Reshaping a minibinder against ribosomal protein uL10

The binder covered a patch of bacterial large ribosomal subunit protein uL10 made of a helix face, the neighbouring strands and several loops. It was a 67-residue minibinder that met this surface with its second and third helices. All structures were computed, and every effect on binding was a judgement drawn from a predicted interface, with nothing measured.

Target sequence: MSKLVKQMQMEALRRTFTGVQDLILLNIQRLDARTTTQVRLDLRKKNIRLHMVKNTLASRVFKELGLEVPERCWQGPTIVAWGSTGIAQLAREIENWAERIRSEKPQVVFEPKVAIVEKRSVSFEEAKRFPTREEALGRVVGMILAAASNLVAQLQAPASRLAGQIKARAETHPPSSPA

Starting binder sequence: MSLVERFEEEFERIMEGDEEDKDEKLLEHINRVAAAADEVEDDDEYFELLMLLDEYLDDYLEFREAQ

Structure prediction before any mutation:
Amino acid sequence: MSKLVKQMQMEALRRTFTGVQDLILLNIQRLDARTTTQVRLDLRKKNIRLHMVKNTLASRVFKELGLEVPERCWQGPTIVAWGSTGIAQLAREIENWAERIRSEKPQVVFEPKVAIVEKRSVSFEEAKRFPTREEALGRVVGMILAAASNLVAQLQAPASRLAGQIKARAETHPPSSPA
Amino acid sequence: MSLVERFEEEFERIMEGDEEDKDEKLLEHINRVAAAADEVEDDDEYFELLMLLDEYLDDYLEFREAQ
Repeated sequence: MSKLVKQMQMEALRRTFTGVQDLILLNIQRLDARTTTQVRLDLRKKNIRLHMVKNTLASRVFKELGLEVPERCWQGPTIVAWGSTGIAQLAREIENWAERIRSEKPQVVFEPKVAIVEKRSVSFEEAKRFPTREEALGRVVGMILAAASNLVAQLQAPASRLAGQIKARAETHPPSSPA
Repeated sequence: MSLVERFEEEFERIMEGDEEDKDEKLLEHINRVAAAADEVEDDDEYFELLMLLDEYLDDYLEFREAQ
């Protein structure tokens, strides 16, 4: 890849992700084009975008933007999902598709690598348990994520050992916000 | 001509066509690019093919939305 093309791609990444605080990194492999299109169309209707990134460029840009991603996550193909109103909806929609694909197409890889919440890394399992904005009002969770997410990021692949930190950080997910 | 350049020429040819099966041909082409990416051993070629795939999916979605 030429130096100029690399610089253009990094600038495009900066434009796309400046101001983004919540996102999910995904590993998607062997997903057929028809299904990929259905996933992307469904997610676009919900204001969620998917974009493939080159690991070497994205890791540098994300560091510049303060997005905390464990270095182990920059292995293999990386698709970034972002654009929802918060991490709870984003993780829920990604999990819905991951479960459907897992059941219908066992040879396909559709796996979250990590979630980023307010620029800090957390496990995808923990991200699924985050309250919506409305649910969080009764329990404003400060940034307990800052210290715990550094530890969580180091432990997530290949083992997700987060139970204590998830409890300290995650609220119960109250059934108070229908979409 | 490189593999990427061949895929680019074929995608453009399909996009310029007006055939009734254009939708199916675009998806079939995208699947061929994905299959090629699965067989490539060189990491740089692999990521080039995945980036191409991502751009073709975006173009295909715009085509679908314009229908």

Every mutation was made in the binder, each time on the best design so far.

The first mutant changed Leu27 to Glu, Tyr46 to Thr and Leu57 to Ser. Leu27 had rested on target Ala33 and Arg34, Tyr46 on target Pro77, and Leu57 on target Thr36 and Arg40. Together the mutations were predicted to hurt binding badly. No reliable bound structure emerged, perhaps because several nonpolar contacts were given up at once.

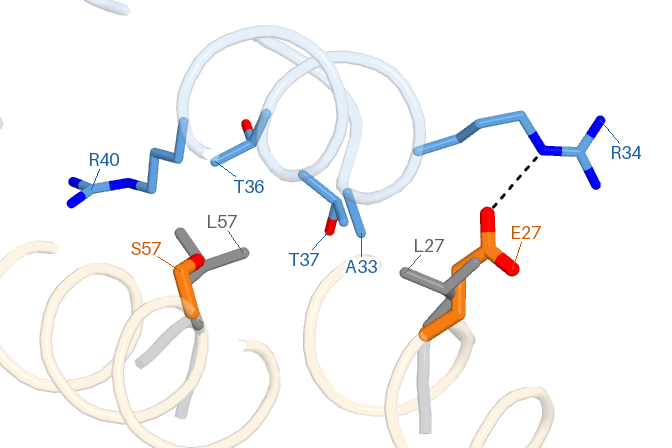
Leu57 to Ser and Leu27 to Glu near target Ala33, Arg34, Thr36 and Arg40, with old side chains gray, new ones orange and target residues blue. In every panel, a dashed line is a polar contact in that particular model; only those that persist from model to model count as bonds in the text.

Next came Met51 to Arg, Asp54 to Ile and Asp58 to Glu. Met51 had lain against target Met52 and Val53. Asp54 had paired with target Arg40 and hydrogen-bonded to target His51 and the Met52 backbone, while Asp58 bridged target Arg40 and Arg44. Carrying these mutations, the binder formed a far weaker predicted interaction and had no dependable placement. Isoleucine cannot make aspartate's polar bonds, a plausible but unisolated cause.

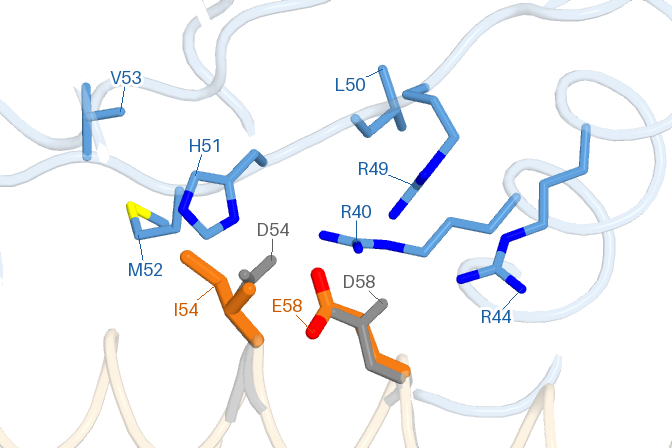
Asp54 to Ile and Asp58 to Glu, laid onto the earlier design's pose, near target Arg40, Arg44, His51 and Met52.

Asp38, which only grazed target Arg30, was then changed to Tyr. This binder was predicted to bind much more loosely. Its position on the target became uncertain, which so slight an original contact did not explain.

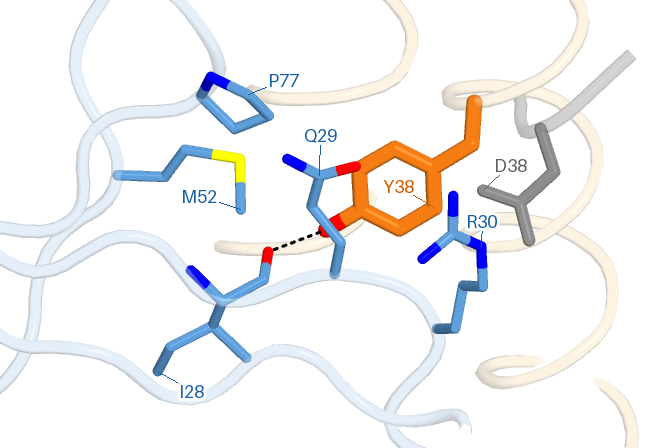
Asp38 to Tyr near target Gln29, Arg30 and Pro77.

Another mutant combined Leu27 to Phe, Tyr46 to Phe and Leu61 to Arg. Leu27 and Tyr46 had their starting contacts, and Leu61 had nestled among target Thr37, Arg40, Leu41 and Arg44. With these mutations, the binder was expected to bind far less avidly. No convincing complex formed, possibly because the new arginine faced the target's own positive charges.

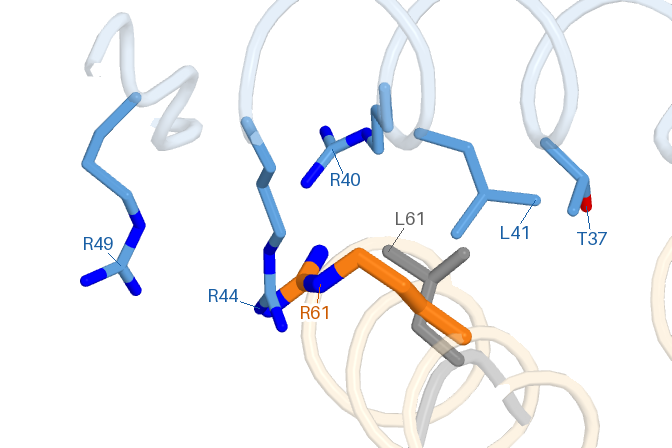
Leu61 to Arg, laid onto the earlier design's pose, near target Thr37, Arg40, Leu41 and Arg44.

Leu57, lying on target Thr36 and Arg40, was changed to Arg on its own. This was predicted to hurt binding severely. The model could not settle on a bound arrangement, and repulsion from target Arg40 was a likely reason.

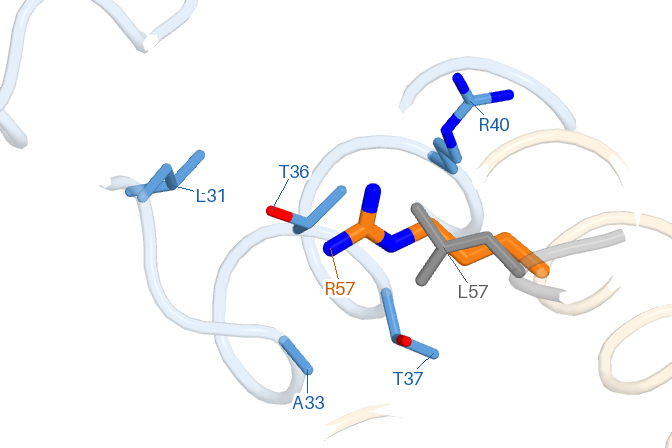
Leu57 to Arg near target Thr36, Thr37 and Arg40.

The next mutant changed Asp58 to Glu and Glu62 to Asp. Asp58 had bridged target Arg40 and Arg44, whereas Glu62 had no lasting contact. Carrying both, the binder formed a far stronger predicted interaction and became the best design so far. Glu58 kept those salt bridges and added a hydrogen bond from its backbone to target Arg44, which Asp62 now paired with too. Binder Leu27 and Ile30 lost their contacts around target Ala33. The charges were unchanged, so the gain probably came from side-chain lengths that placed the acids better.

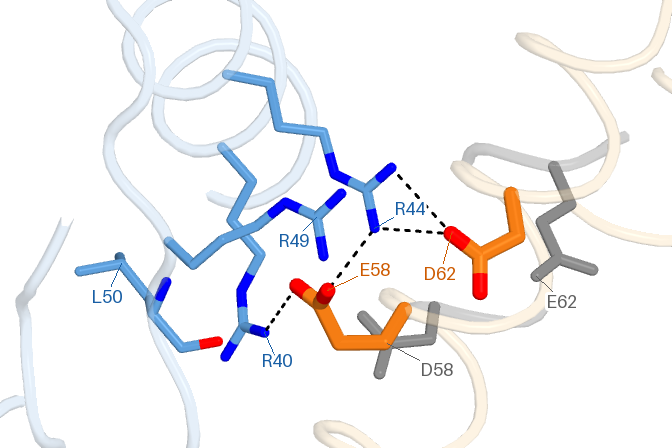
Asp58 to Glu and Glu62 to Asp near target Arg40 and Arg44.

Leu57, now touching target Thr36, Thr37 and Arg40, was changed to Gln. This binder was predicted to bind more tightly, and the mutation was carried forward. Gln57 still lay against target Thr36 and Arg40, and it hydrogen-bonded to Thr37, Arg40 and the Ala33 backbone. Glutamine apparently suited this partly polar site by packing like leucine and adding an amide, without arginine's charge.

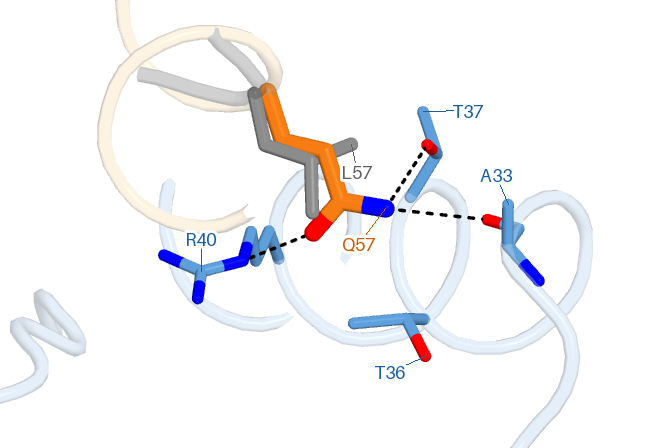
Leu57 to Gln near target Ala33, Thr36, Thr37 and Arg40.

Asn31 to Ile, Asp54 to Ser and Leu61 to Gln came together. Asn31 had brushed target Ala33, Asp54 had engaged target Arg40, His51 and Met52, and Leu61 had covered target Arg40, Leu41 and Arg44. With these mutations, the binder was expected to bind much less avidly. No trustworthy complex was found. Losing the charge at 54, the greasy side chain at 61, or both could have been responsible.

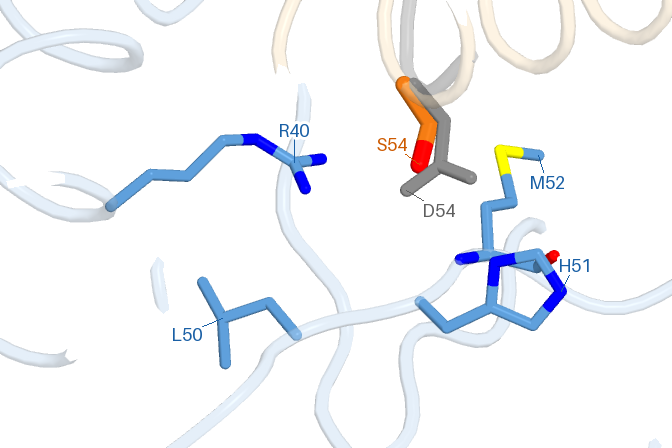
Asp54 to Ser, laid onto the earlier design's pose, near target Arg40, His51 and Met52.

Then Tyr46 was changed to Gln and Gln57 to Trp. Tyr46 had skimmed target Gln29 and Arg30, while Gln57 had made the hydrogen bonds just described. The pair was predicted to hurt binding greatly. Gln46 found no steady partner, and Trp57 leaned on target Thr37 and Arg40 without hydrogen bonding. Binder Phe47 and Leu50 also left target Pro77, suggesting that the bulky ring may have shifted the helix.

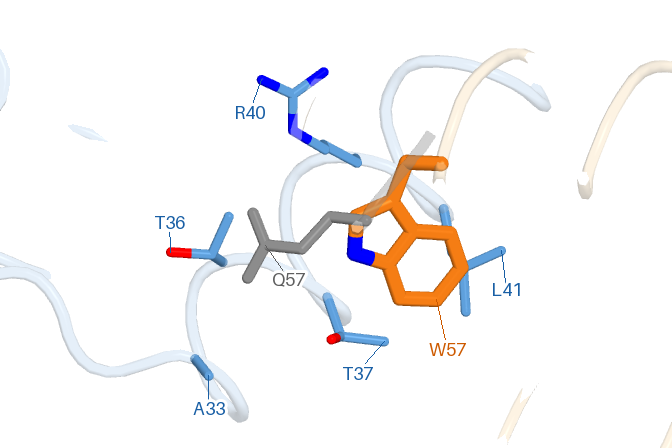
Gln57 to Trp near target Ala33, Thr36, Thr37 and Arg40.

The next mutant changed Ala34 to Lys, Met51 to Tyr and Leu53 to Ala. Ala34 had scarcely reached target Ala33, Met51 had lain on target Met52, Val53 and Lys54, and Leu53 had no steady contact. Carrying all three, the binder formed a stronger predicted interaction and became the best design so far. Lys34 hydrogen-bonded to target Thr36 and the Leu31 backbone, Tyr51 rested on target Met52 and Lys54, and Ala53 stayed out of contact. Binder Leu27 and Ile30 regained their packing, although the hydrogen bonds from Asp54 to target His51 and from Gln57 to target Arg40 disappeared. Firmer anchoring of the second helix may have helped, but no mutation could be credited alone.

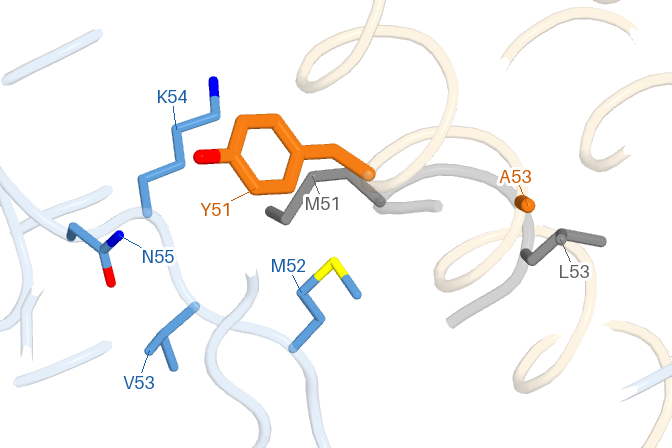
Met51 to Tyr and Leu53 to Ala near target Met52, Val53 and Lys54.

Asp38 to Tyr was tried on this background, where the aspartate again just brushed target Arg30. The binder was predicted to bind about as tightly as the best design so far, and the mutation was not kept. Tyr38 lay against target Arg30 and hydrogen-bonded to its backbone. Perhaps the improved interface could tolerate a change that the starting one could not.

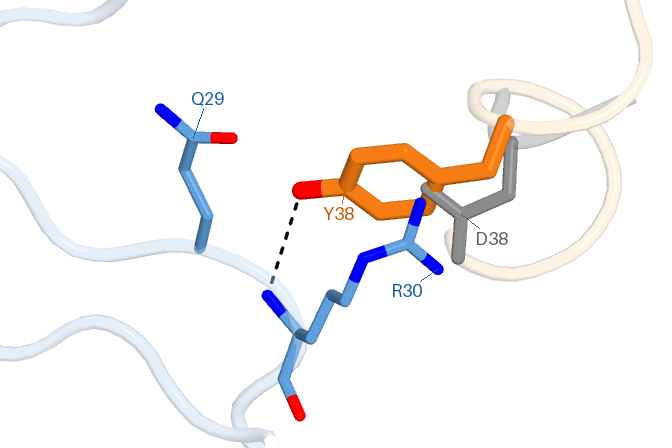
Asp38 to Tyr near target Gln29 and Arg30.

Glu58 and Leu61 were then both changed to Asn. Glu58 had bridged target Arg40 and Arg44, and Leu61 had sat among these and target Thr37 and Leu41. With this pair, the binder was expected to bind less avidly. Asn58 kept only a hydrogen bond to target Arg40, Asn61 hardly reached the surface, and binder Asp62 lost its salt bridge. Short neutral amides seemed to replace neither the charge nor the packing.

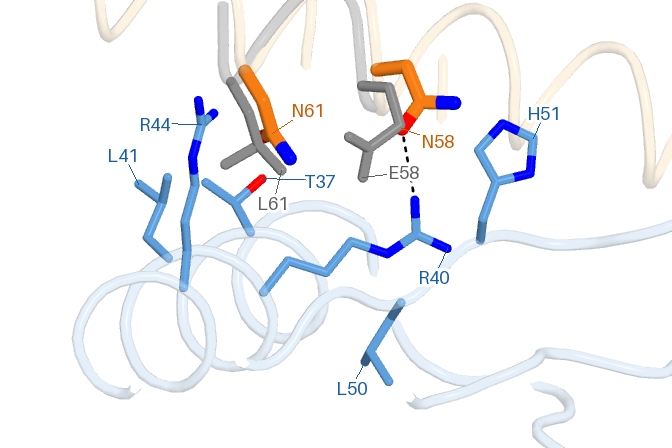
Leu61 to Asn and Glu58 to Asn near target Thr37, Arg40, Leu41 and Arg44.

Another mutant changed Lys34 to Gln, Tyr51 to Gln and Asp54 to Leu. Lys34 had bonded to target Leu31 and Thr36, Tyr51 had covered target Met52 and Lys54, and Asp54 had held target Arg40 and Met52. The combination was predicted to hurt binding badly. No credible placement remained, as with every other replacement of Asp54, though that residue was never changed alone.

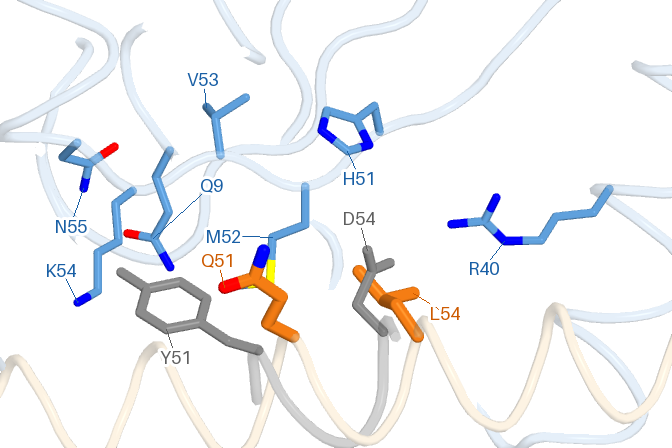
Asp54 to Leu and Tyr51 to Gln near target Arg40, Met52 and Lys54.

Glu24 to Thr was paired with Phe47 to Leu. Glu24 had grazed target Arg34, and Phe47 had rested on target Gly76 and Pro77. Carrying these, the binder formed a predicted interaction that roughly matched that of the best design so far, which stayed in place. Thr24 made no lasting contact, and binder Tyr46 picked up target Gln29 and Pro77. Leu47 covered the same loop as phenylalanine, so an aromatic ring seemed unnecessary.

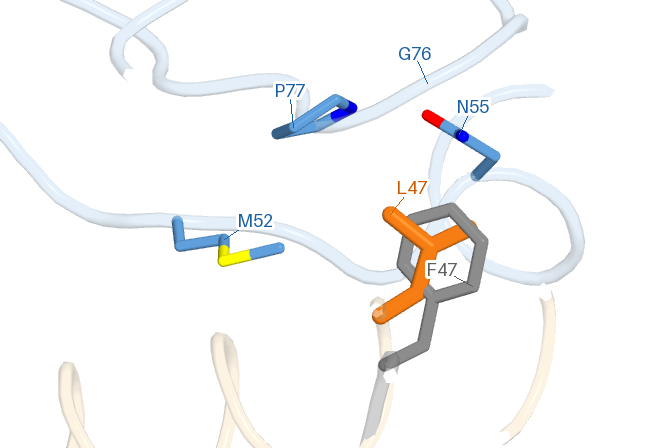
Phe47 to Leu near target Gly76 and Pro77.

Next were Asn31 to Asp, Glu39 to Ala and Tyr46 to Lys. Asn31 had hydrogen-bonded to the target's Ala33 backbone, Glu39 had no steady partner, and Tyr46 had skimmed target Gln29 and Pro77. This binder was predicted to bind much as before and was not adopted. Asp31 preserved the backbone bond and touched target Asp32 and Ala33, while Ala39 and Lys46 made no regular contact. Binder Asp38 gained a salt bridge to target Arg30, with no evident net benefit.

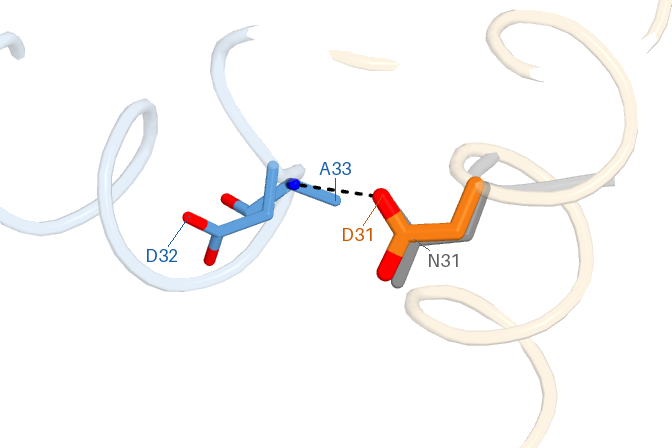
Asn31 to Asp near target Asp32 and Ala33.

Asp38 to Val, Tyr46 to Leu and Gln57 to Ser followed. Asp38 and Tyr46 had only glancing contacts, while Gln57 had bonded to target Ala33 and Thr37 and lain on Thr36 and Arg40. With these mutations, the binder was expected to bind far less avidly. Val38 and Leu46 had no steady partners, and Ser57 touched only target Arg40. Serine was probably too short to reach glutamine's hydrogen-bond partners.

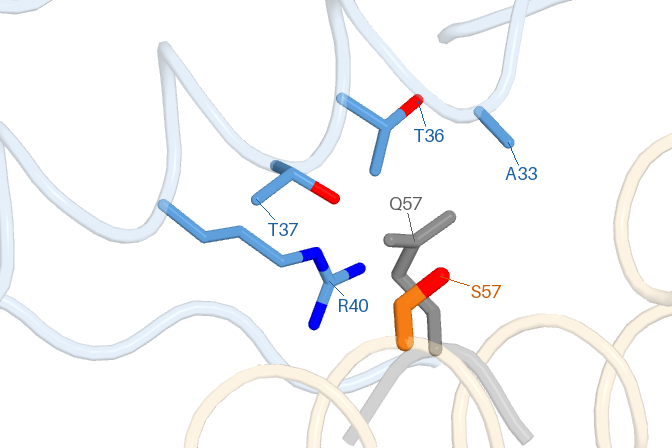
Gln57 to Ser near target Ala33, Thr36, Thr37 and Arg40.

Phe47 to Leu was also combined with Asp62 to Asn. Phe47 had covered target Gly76 and Pro77, and Asp62 had paired with target Arg44. The mutations were predicted to leave binding essentially unchanged and were not kept. Leu47 again held the loop, and Asn62 hydrogen-bonded to target Arg44. The charge at 62 seemed dispensable, perhaps because binder Glu58 and Glu65 still paired with that arginine.

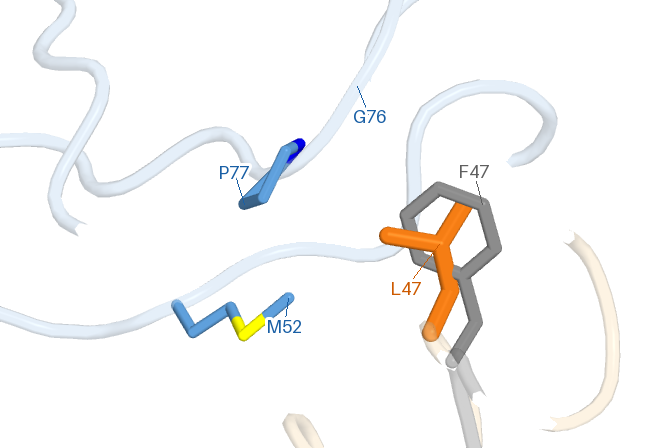
Phe47 to Leu near target Met52, Gly76 and Pro77.

The best design overall carried Ala34 to Lys, Met51 to Tyr, Leu53 to Ala, Leu57 to Gln, Asp58 to Glu and Glu62 to Asp. It had a confidently modelled interface and was predicted to bind far better than the start.

Final binder sequence: MSLVERFEEEFERIMEGDEEDKDEKLLEHINRVKAAADEVEDDDEYFELLYLADEYQEDYLDFREAQ

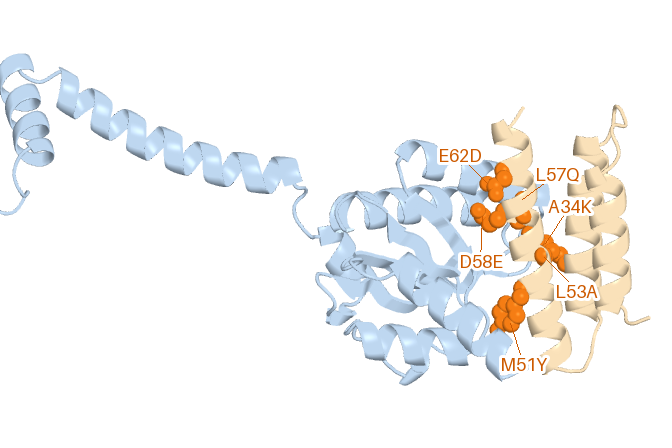
The final complex, with the target pale blue, the binder pale orange and the side chains that differ from the start as orange spheres.

The predictions favored acids facing target Arg40 and Arg44: Asp at binder position 54 and Glu at 58, supported by Glu65 and by Asp or Asn at 62. They favored Gln at 57 for hydrogen bonds to target Ala33 and Thr37, and Leu at 61 for packing near target Leu41. Binder Leu50, Tyr51 and Phe or Leu at 47 covered target Met52 and the Pro77 loop. On the second helix, the favored design set Leu27 and Ile30 against target Ala33, with Asn or Asp at 31 and Lys at 34 bonding to the target backbone. The predictions argued against Arg at 57 and, from combined mutations only, against Ser or Trp there, polar or charged replacements for Leu61, and removing the acid at 54 or 58.